The target is a superoxide dismutase copper/zinc binding domain-containing protein from Acanthomorphata, possibly just one domain of it.

Target sequence: LVLRLTVVLTDWFGPGMSNGQVLFSQAVPQGPTTINVSLMNLNTIAGGYHVHILPIKPGSEEPCSNANIMGHFNPLAWNVSNSPSPGNGTVDQYEIGDLSGKFGMLNDLNQLEALYMDPNMPLTGPYSIVGRSVVVHHANTSSISAVLDLQ

Starting minibinder: LNPDITFLELTVYQEGDSYYLDVVYVDKDRKVYKSRQRFKTLDEVFNEAENVFKEVIEEADSKNMRKNGRIALKILRDFRREVYAAQ

Folding the sequences together gives this model.
């Protein structure tokens, strides 16, 4: 037995009543990452969620803006046109940060409590998601509904 | 622990005959705090790791971070149980 557990906790920011967290942990070195998703008050208006390149910028005028958190975290330049529909592929068929691709969209949900295993979601090394953000988008506009800061 | 915490990464691990607890946390002002502690026993490292999450639960200003602390503590306790069962 190799003793190692990593747990990453982050807070959220965002407009409206939506709240929650995405908690990452890894119990086997370089093994799969366990992703604990707890999202509430989605009010059936949420769509996709994805790791974005930068964390929020607290103290700025718009800390959750696209200018501050930038785009989807896609360090291997995965071509999304090659991805299966959301939830219908294996985790290696999506951008590293594409949580909704890997595990399904948030459409029509008011809440989600889920536990996922992802061997393609690093917490260490050059493709690590640590120091970035998780963004929950509105279904109809792709605007930001909530941001979970991974910094 | 700063009550303005917005991020925490905790790692419990063994190297050789020692056990280690690495903690990185960040407050709302983007100040980064890092620590590494060395322990001789499993009980010591797990007790301290649990104390870290208990401090998040008890002291964080953010309700969301306090909820995260409770989930993390459960994850840690489940892992601890598995480790002891394997001895």
């Amino acid at each position: 037995l190799v003793l190692r557990l990593t747990v990453v906790l982050t807070d959220w920011f965002g407009p409206g009543m939506s709240n929650g967290q995405v908690l990452f942990s890894q119990a086997v070195p370089q093994g799969p990452t366990t992703i604990n998703v707890s999202l509430m008050n989605l009010n059936t208006i949420a769509g996709g969620y994805h790791v974005h390149i930068l964390p929020i910028k607290p103290g700025s005028e718009e800390p959750c803006s696209n200018a501050n958190i930038m785009g989807h975290f896609n360090p291997l330049a995965w071509n999304v046109s090659n991805s299966p529909s959301p939830g219908n592929g294996t985790v290696d068929q999506y951008e590293i940060g594409d949580l909704s691709g890997k595990f399904g969209m948030l459409n029509d949900l008011n809440q989600l409590e889920a536990l996922y295993m992802d061997p393609n979601m690093p917490l260490t090394g050059p493709y690590s998601i640590v120091g970035r953000s998780v963004v929950v988008h509105h279904a109809n506009t792709s605007s930001i509904s909530a941001v979970l800061d991974l910094q | 622990l700063n009550p303005d915490i917005t991020f925490l990464e905790l790692t419990v691990y063994q190297e050789g005959d020692s056990y280690y607890l690495d903690v990185v946390y960040v407050d709302k002002d983007r100040k980064v705090y890092k620590s590494r502690q060395r322990f001789k026993t499993l009980d010591e490292v797990f007790n301290e790791a649990e104390n870290v999450f208990k401090e998040v639960i008890e002291e964080a200003d953010s309700k969301n971070m306090r909820k995260n602390g409770r989930i993390a503590l459960k994850i840690l306790r489940d892992f601890r149980r598995e480790v002891y069962a394997a001895q």

Every structure and binding effect described here is a computer prediction, with nothing measured.

## Candidate 1: neighbours on the first strand

Q: Is binding predicted to be enhanced by Val12Leu with Tyr13Trp?

A: Yes, enhanced, and this candidate becomes the reference. The binder's first strand pairs with a target strand through backbone hydrogen bonds. Leu12 keeps valine's bond to target Leu5 and also reaches target Leu3, while Trp13 lies against target Arg4 as tyrosine did. The added hydrophobic contact plausibly helps, though either edit could be responsible.

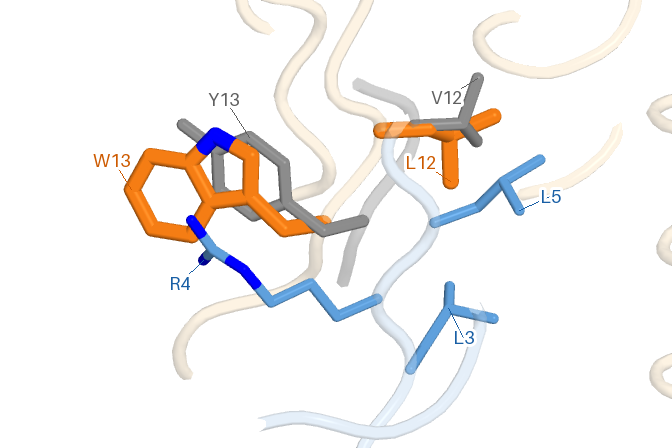
Val12Leu and Tyr13Trp beside target Leu3, Arg4 and Leu5, with old side chains in gray, new ones in orange and target residues in blue. Dashes in these pictures mark polar contacts in a single prediction; the discussion ignores those that don't recur across predictions.

## Candidate 2: across three strands

Q: Which is predicted to bind more strongly, the reference or a candidate with Leu8Tyr, Tyr19Gly and Arg30Val?

A: The reference, by a wide margin. Tyr8 preserves the backbone pairing with target Leu9, but Gly19 has no side chain to cover target Leu3. On the third strand, Val30 still touches target Pro58 but gives up arginine's salt bridge to Asp149 and hydrogen bond to the Ile56 backbone. Both losses probably matter.

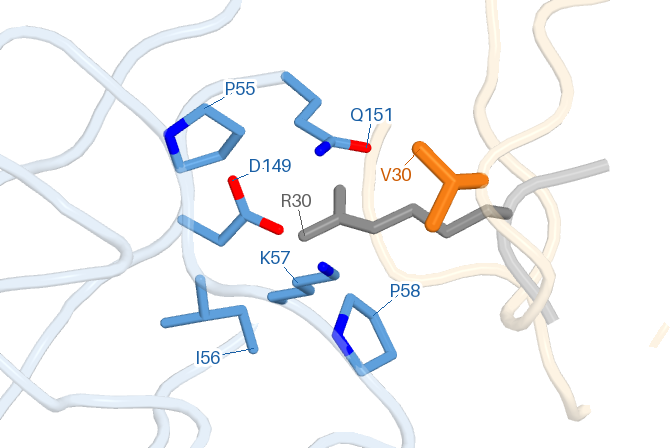
Arg30Val with target Ile56, Pro58 and Asp149.

## Candidate 3: the first helix

Q: Is a candidate with Leu42Glu and Phe53Gln likely to gain or lose affinity?

A: Likely to lose a great deal, and no reliable bound structure emerges. In the reference, binder Phe53 rests on target Val7 and Leu9, and Leu42 grazes target Leu3. Polar side chains are poor partners for these greasy residues and may also unsettle the binder's own core.

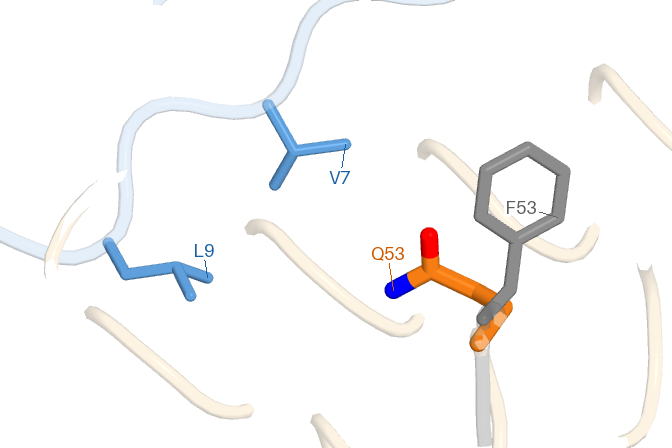
Phe53Gln with target Val7 and Leu9.

## Candidate 4: three leucines

Q: What is the expected affinity change for Leu12Ile, Leu42Lys and Leu76Ile?

A: A decrease. Ile12 keeps the backbone bond to target Leu5 but loses the contact with Leu3. Lys42 makes no lasting target contact, and Ile76, on the second helix, only brushes target Leu5 and Val7. Like the original valine, isoleucine branches close to the backbone, so leucine's shape may be what lets position 12 reach Leu3.

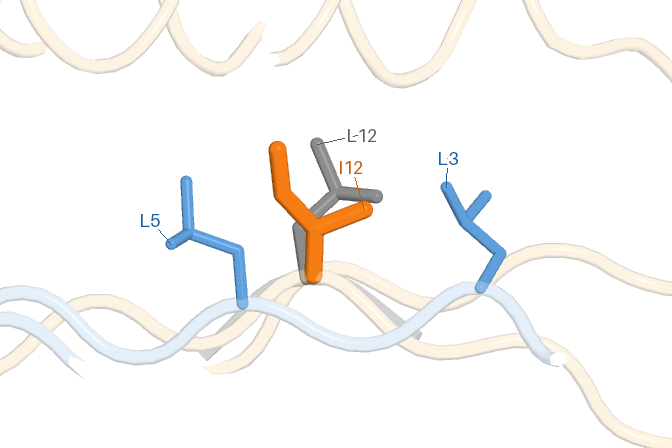
Leu12Ile with target Leu3 and Leu5.

## Candidate 5: along the second helix

Q: Do Lys67Leu and Ile75Met enhance predicted binding?

A: No, it is greatly diminished. Binder Lys67 lies against target Gln21, whereas leucine merely skims Gly20 and Met40. Met75 trades isoleucine's contact with target Ser25 for Leu23 and Asn36. Binder Asn64 also loses its hydrogen bond to Gln21, so the helix may sit less well on this partly polar surface.

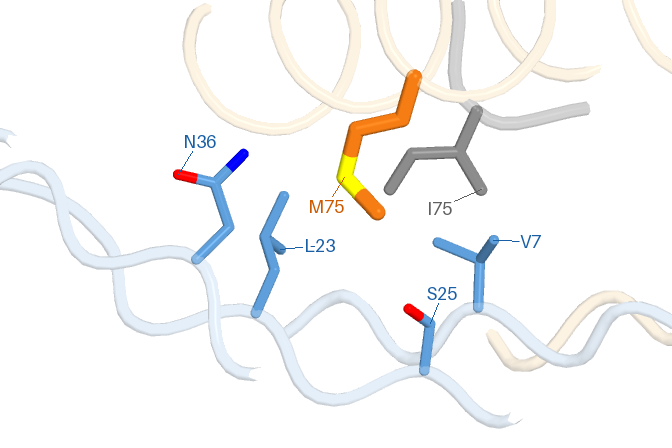
Ile75Met with target Leu23, Ser25 and Asn36.

## Candidate 6: a strand and both helices

Q: How does a candidate with Phe7Trp, Leu42Ile and Ala72Glu rank against the reference?

A: The reference appears far stronger, and the candidate cannot be placed on the target with confidence. Binder Phe7 normally touches target Val8, Val130, Leu150 and Gln151, Leu42 is peripheral, and Ala72 sits against target Leu9. Forcing a charge into alanine's small hydrophobic space is a plausible cause, though the bulkier tryptophan could contribute.

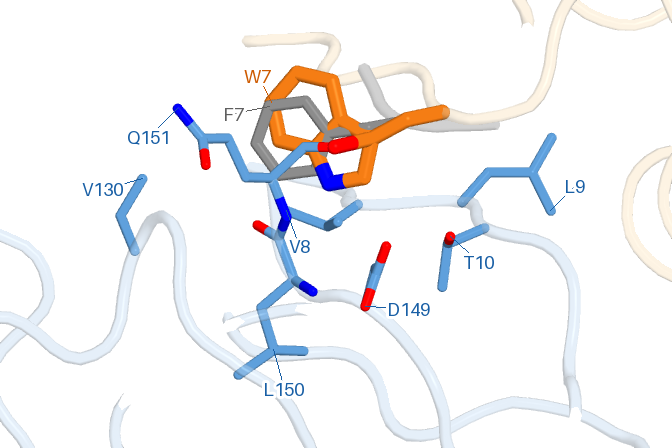
Phe7Trp with target Val8, Val130, Leu150 and Gln151.

## Candidate 7: swapping polar and nonpolar

Q: Should Asn68Leu with Ile71Asn gain or lose affinity?

A: A large loss is likely. Binder Asn68 nestles among target Leu9, Gln21 and Leu23 and hydrogen bonds to the Thr10 backbone. Leucine fills a similar space but cannot make that bond. Asn71, meanwhile, retains little of isoleucine's contact with target Leu23. The helix seems to need its polar and nonpolar groups the original way round.

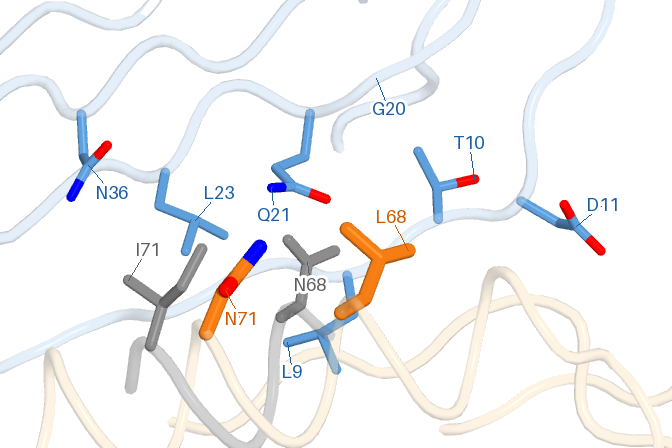
Asn68Leu and Ile71Asn with target Leu9, Thr10, Gln21 and Leu23.

## Candidate 8: two phenylalanines and a leucine

Q: What affinity change is expected from Phe53Trp, Leu76Gln and Phe79Leu?

A: A large decrease. Binder Phe79 spans target Leu3, Leu5 and Ala27, while leucine reaches only Ala27. Trp53 touches target Leu5 and Val7 instead of Val7 and Leu9, and position 76 stays marginal. The binder shifts, with Leu8 now pairing with target Val7 rather than Leu9. Reshaping this hydrophobic face apparently pushes the strands out of register.

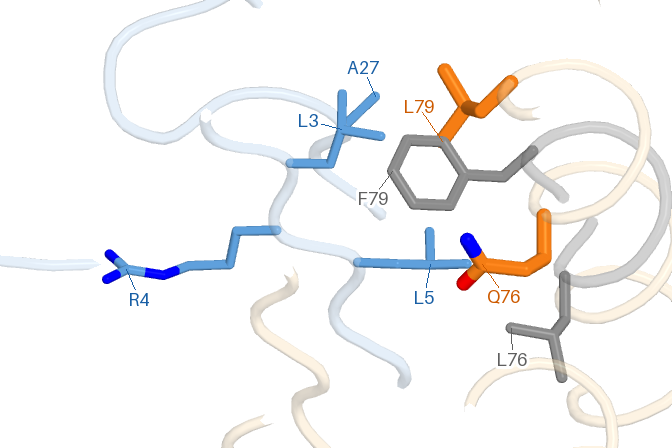
Phe79Leu and Leu76Gln with target Leu3, Leu5 and Ala27.

## Candidate 9: around target Asp11

Q: Is binding predicted to be enhanced by Ile5Lys, Leu10Ile and Met65Arg?

A: No, diminished. Lys5 stays at the fringe of target Asp11, and Ile10 keeps the backbone bond to target Val7. Arg65 forms a salt bridge with Asp11, replacing methionine's packing against Thr10 and Asp11. However, binder Ser62 and Asn64 lose their hydrogen bonds to Asp11 and Gln21, respectively. The new charge pair may not repay what it displaces.

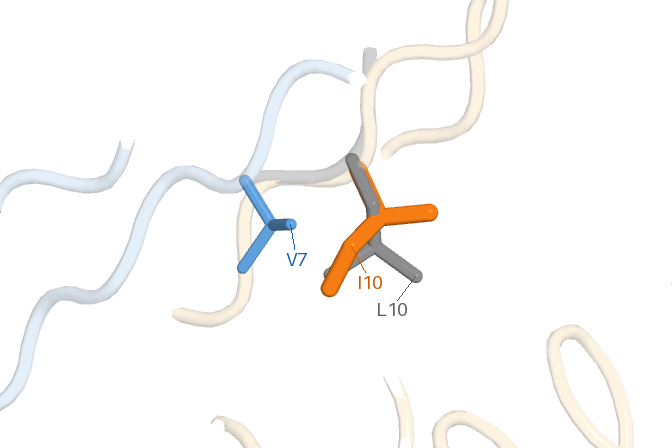
Leu10Ile with target Val7.

## Candidate 10: middle and end of the second helix

Q: Which should bind more strongly, the reference or a candidate with Asn68Asp and Ala86Gln?

A: The candidate appears stronger and becomes the reference. Aspartate is close to asparagine in shape, and Asp68 retains its packing and a hydrogen bond to the target's Thr10 backbone. Gln86 reaches target Leu1, where alanine had no stable contact, and binder Ile71 picks up target Asn36. The longer footprint may help, but the two edits are not tested separately.

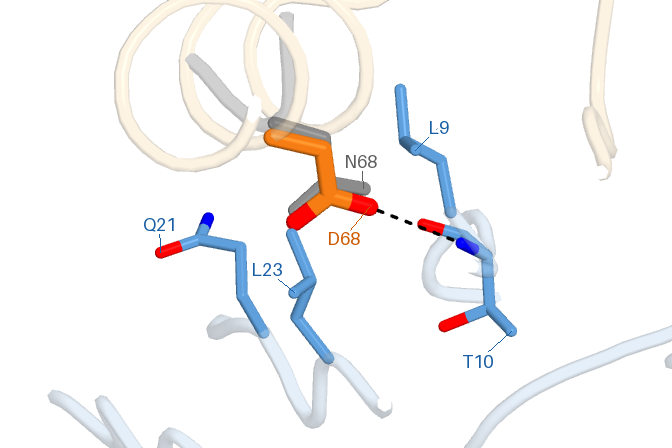
Asn68Asp with target Leu9, Thr10, Gln21 and Leu23.

## Candidate 11: both ends of the strand pairing

Q: Are Leu8Pro, Gln14Arg and Val83Ala likely to raise or lower affinity?

A: Likely to lower it sharply, with no trustworthy complex predicted. In the reference, binder Leu8 and Gln14 pair through their backbones with target Leu9 and Leu3, respectively, and Val83 also touches Leu3. Proline lacks a backbone amide hydrogen and distorts strands, making it the leading suspect. Alanine also offers Leu3 less cover.

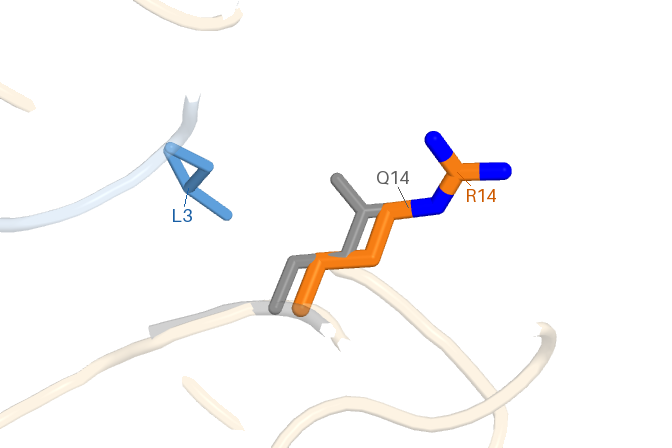
Gln14Arg near target Leu3, with the candidate overlaid on the reference's pose.

## Candidate 12: two larger side chains

Q: What is the expected affinity change for Gln14Trp with Gly69Ala?

A: A large decrease. Trp14 still touches target Leu3, but glutamine's backbone bond to it disappears, and binder Leu12 and Tyr19 both lose contact with Leu3. Ala69, like glycine, only grazes target Leu9. The large ring may crowd out its neighbours and pry open the end of the paired strands.

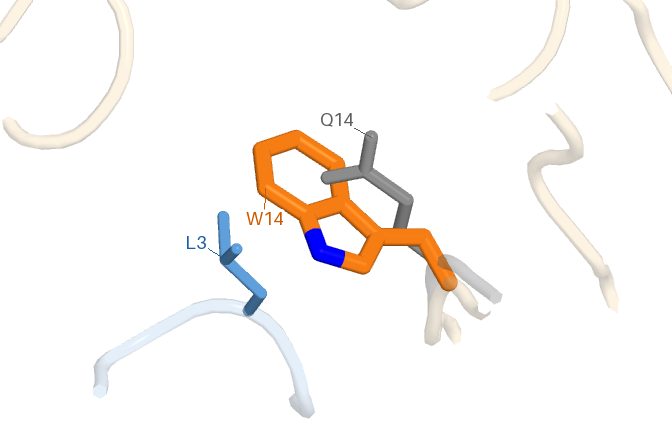
Gln14Trp with target Leu3.

## Candidate 13: two conservative swaps

Q: Do Lys67Arg and Ala72Val enhance predicted binding?

A: No, it is much diminished. Arg67 keeps the positive charge but moves from target Gln21 to Met40. Val72 meets target Val7 and Leu23 instead of alanine's partner, Leu9. The binder's first strand also loses packing, including Leu8 against target Leu9 and Thr11 against Arg4. Extra bulk under the helix may disturb the adjoining strand's fit.

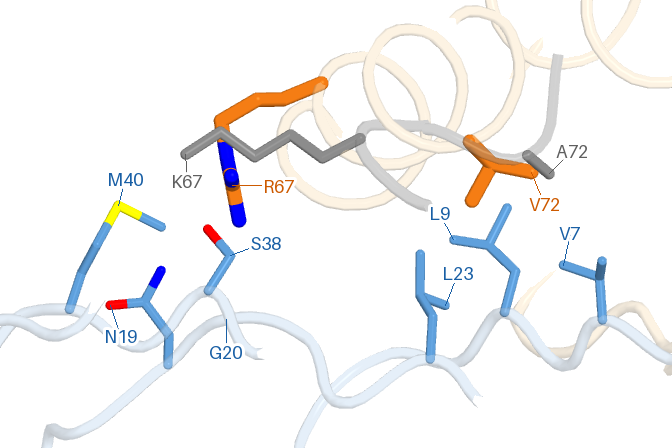
Ala72Val and Lys67Arg with target Val7, Leu9, Leu23 and Met40.

## Candidate 14: an arginine and a phenylalanine

Q: How does Arg30Leu with Phe79Val rank against the reference?

A: The reference is predicted to bind more strongly. Leu30 retains the contact with target Pro58 but cannot hydrogen bond to the Ile56 backbone. Val79 touches only target Leu5, where phenylalanine also covers Leu3, Arg4 and Ala27. As in candidates 2 and 8, shortening these side chains removes contacts, which probably explains the drop.

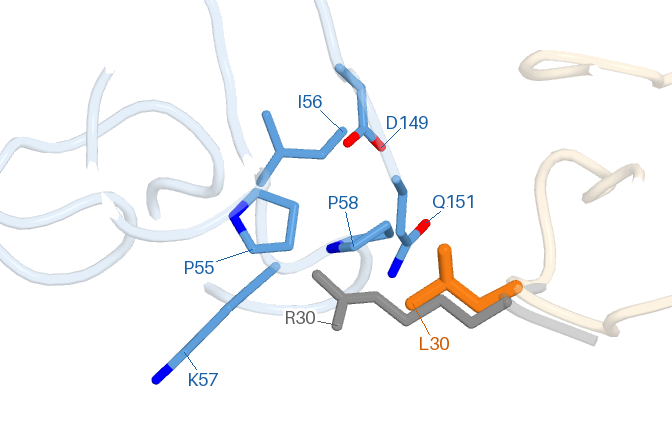
Arg30Leu with target Ile56 and Pro58.

## Candidate 15: near the ends of the target chain

Q: Is a candidate with Phe7Glu, Phe79Leu and Gln86Asn likely to gain or lose affinity?

A: Likely to lose heavily, and no convincing binding mode is found. In the reference, binder Phe7 touches target Val8, Leu150 and Gln151, Phe79 covers the patch around Leu3 and Leu5, and Gln86 reaches Leu1. Phe79Leu also features in candidate 8, which makes it suspect, but this result cannot tell us what Glu7 or Asn86 does alone.

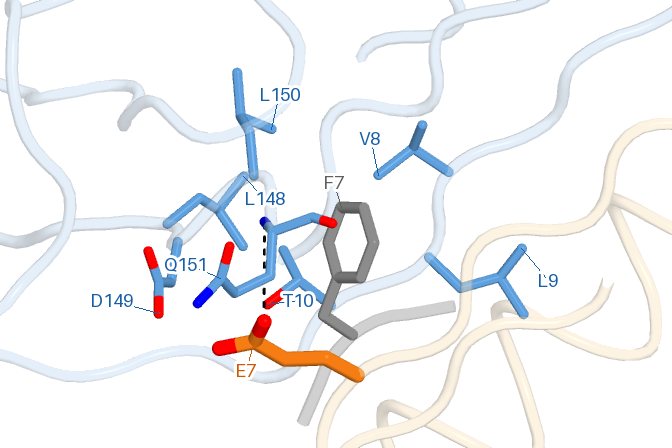
Phe7Glu with target Val8, Asp149, Leu150 and Gln151.

## Candidate 16: two strands and a helix

Q: What affinity change is expected from Glu9Leu, Val26Thr and Val83Tyr?

A: An increase, and this candidate becomes the reference. Tyr83 keeps valine's contact with target Leu3 and extends to Leu1, while Thr26 settles more firmly against target Gln151. The binder's new Leu9 touches target Thr6 and Val8 more lightly than glutamate did, and brushes Val7 and Val130. Removing a charge from these largely nonpolar surroundings may help, as may tyrosine's broader cover.

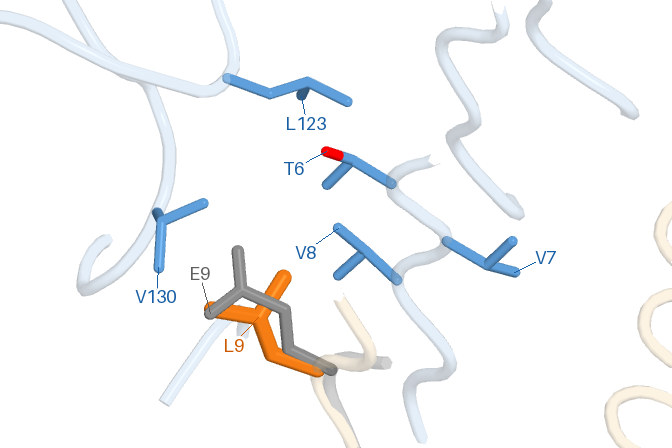
Glu9Leu with target Thr6, Val7, Val8 and Val130.

## Candidate 17: three changes of charge

Q: Is binding predicted to be enhanced by Phe7Asp, Thr11Glu and Asp61Arg?

A: Yes, enhanced, so these edits carry forward. Glu11 forms a salt bridge with target Arg4 and lies against Thr6, both of which threonine only skimmed. Arg61, like the aspartate before it, makes no lasting target contact. Asp7 gives up phenylalanine's packing and sits near the like-charged target Asp149, although binder Leu9 and Val24 now meet target Gln151. The salt bridge is the likeliest benefit, and Asp7 may simply be tolerated.

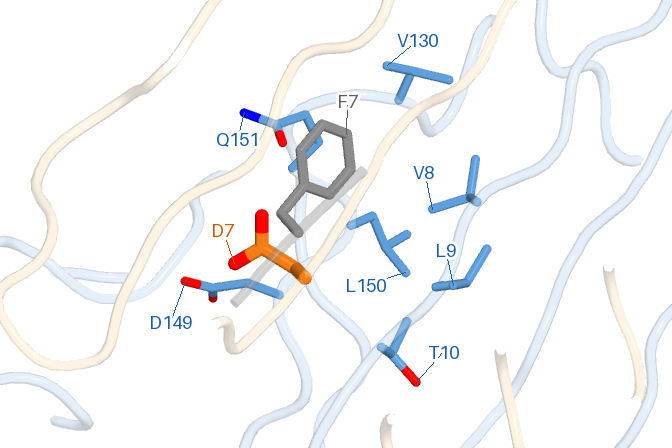
Phe7Asp with target Val8, Asp149, Leu150 and Gln151.

## Candidate 18: two strands and the second helix

Q: Which is predicted to bind more strongly, the reference or a candidate with Leu8Lys, Arg30Tyr and Ile75Val?

A: The reference, by far. Lys8 keeps the backbone bond to target Leu9 but loses the side-chain packing. Tyr30 touches target Pro58 without arginine's salt bridge to Asp149, and Val75 loosens the contact with target Ser25. Binder Thr6 and Ser62 also lose their hydrogen bonds to target Asp11. These losses probably add up.

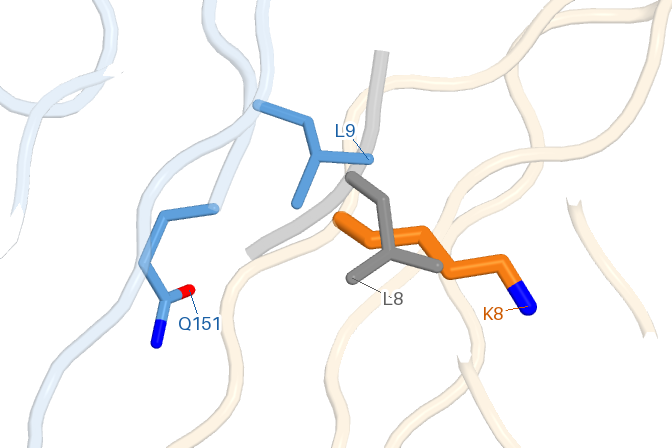
Leu8Lys with target Leu9 and Gln151.

## The resulting design

Candidate 17 is the best overall, with a confidently modelled interface and predicted binding far stronger than the start. It carries Phe7Asp, Glu9Leu, Thr11Glu, Val12Leu, Tyr13Trp, Val26Thr, Asp61Arg, Asn68Asp, Val83Tyr and Ala86Gln.

Final sequence: LNPDITDLLLELWQEGDSYYLDVVYTDKDRKVYKSRQRFKTLDEVFNEAENVFKEVIEEARSKNMRKDGRIALKILRDFRREYYAQQ

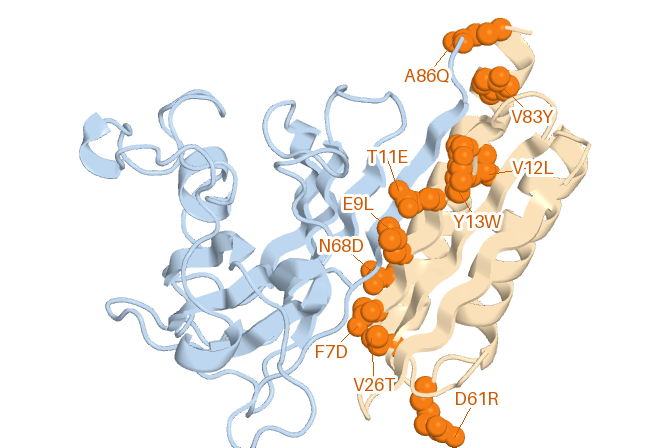
The final complex, with the target in pale blue, the binder in pale orange and side chains that differ from the start as orange spheres.

## What this target wants

The predictions favor a binder that extends the target's sheet, with positions 6, 8, 10, 12 and 14 pairing through their backbones with target Asp11, Leu9, Val7, Leu5 and Leu3. They also favor hydrophobic cover along that strand: Leu12, Tyr19, Phe79 and Tyr83 around target Leu3, and Leu8 and Phe53 near target Val7 and Leu9. Binder Ile71 and Ile75 continue the cover over target Leu23 and Ser25.

Polar groups are favored where they have a specific partner. In the final model, binder Glu11 pairs with target Arg4, Arg30 with Asp149, and Lys67 with Glu113. Position 68 suits a short polar side chain that can hydrogen bond to the target's Thr10 backbone.

The predictions argue against proline in the pairing strand, a bulky residue at 14, anything larger than alanine at 72, a smaller residue at 79, and replacing Arg30 or Phe53. Since every candidate combines edits, these preferences remain inferences, best supported where several substitutions point the same way.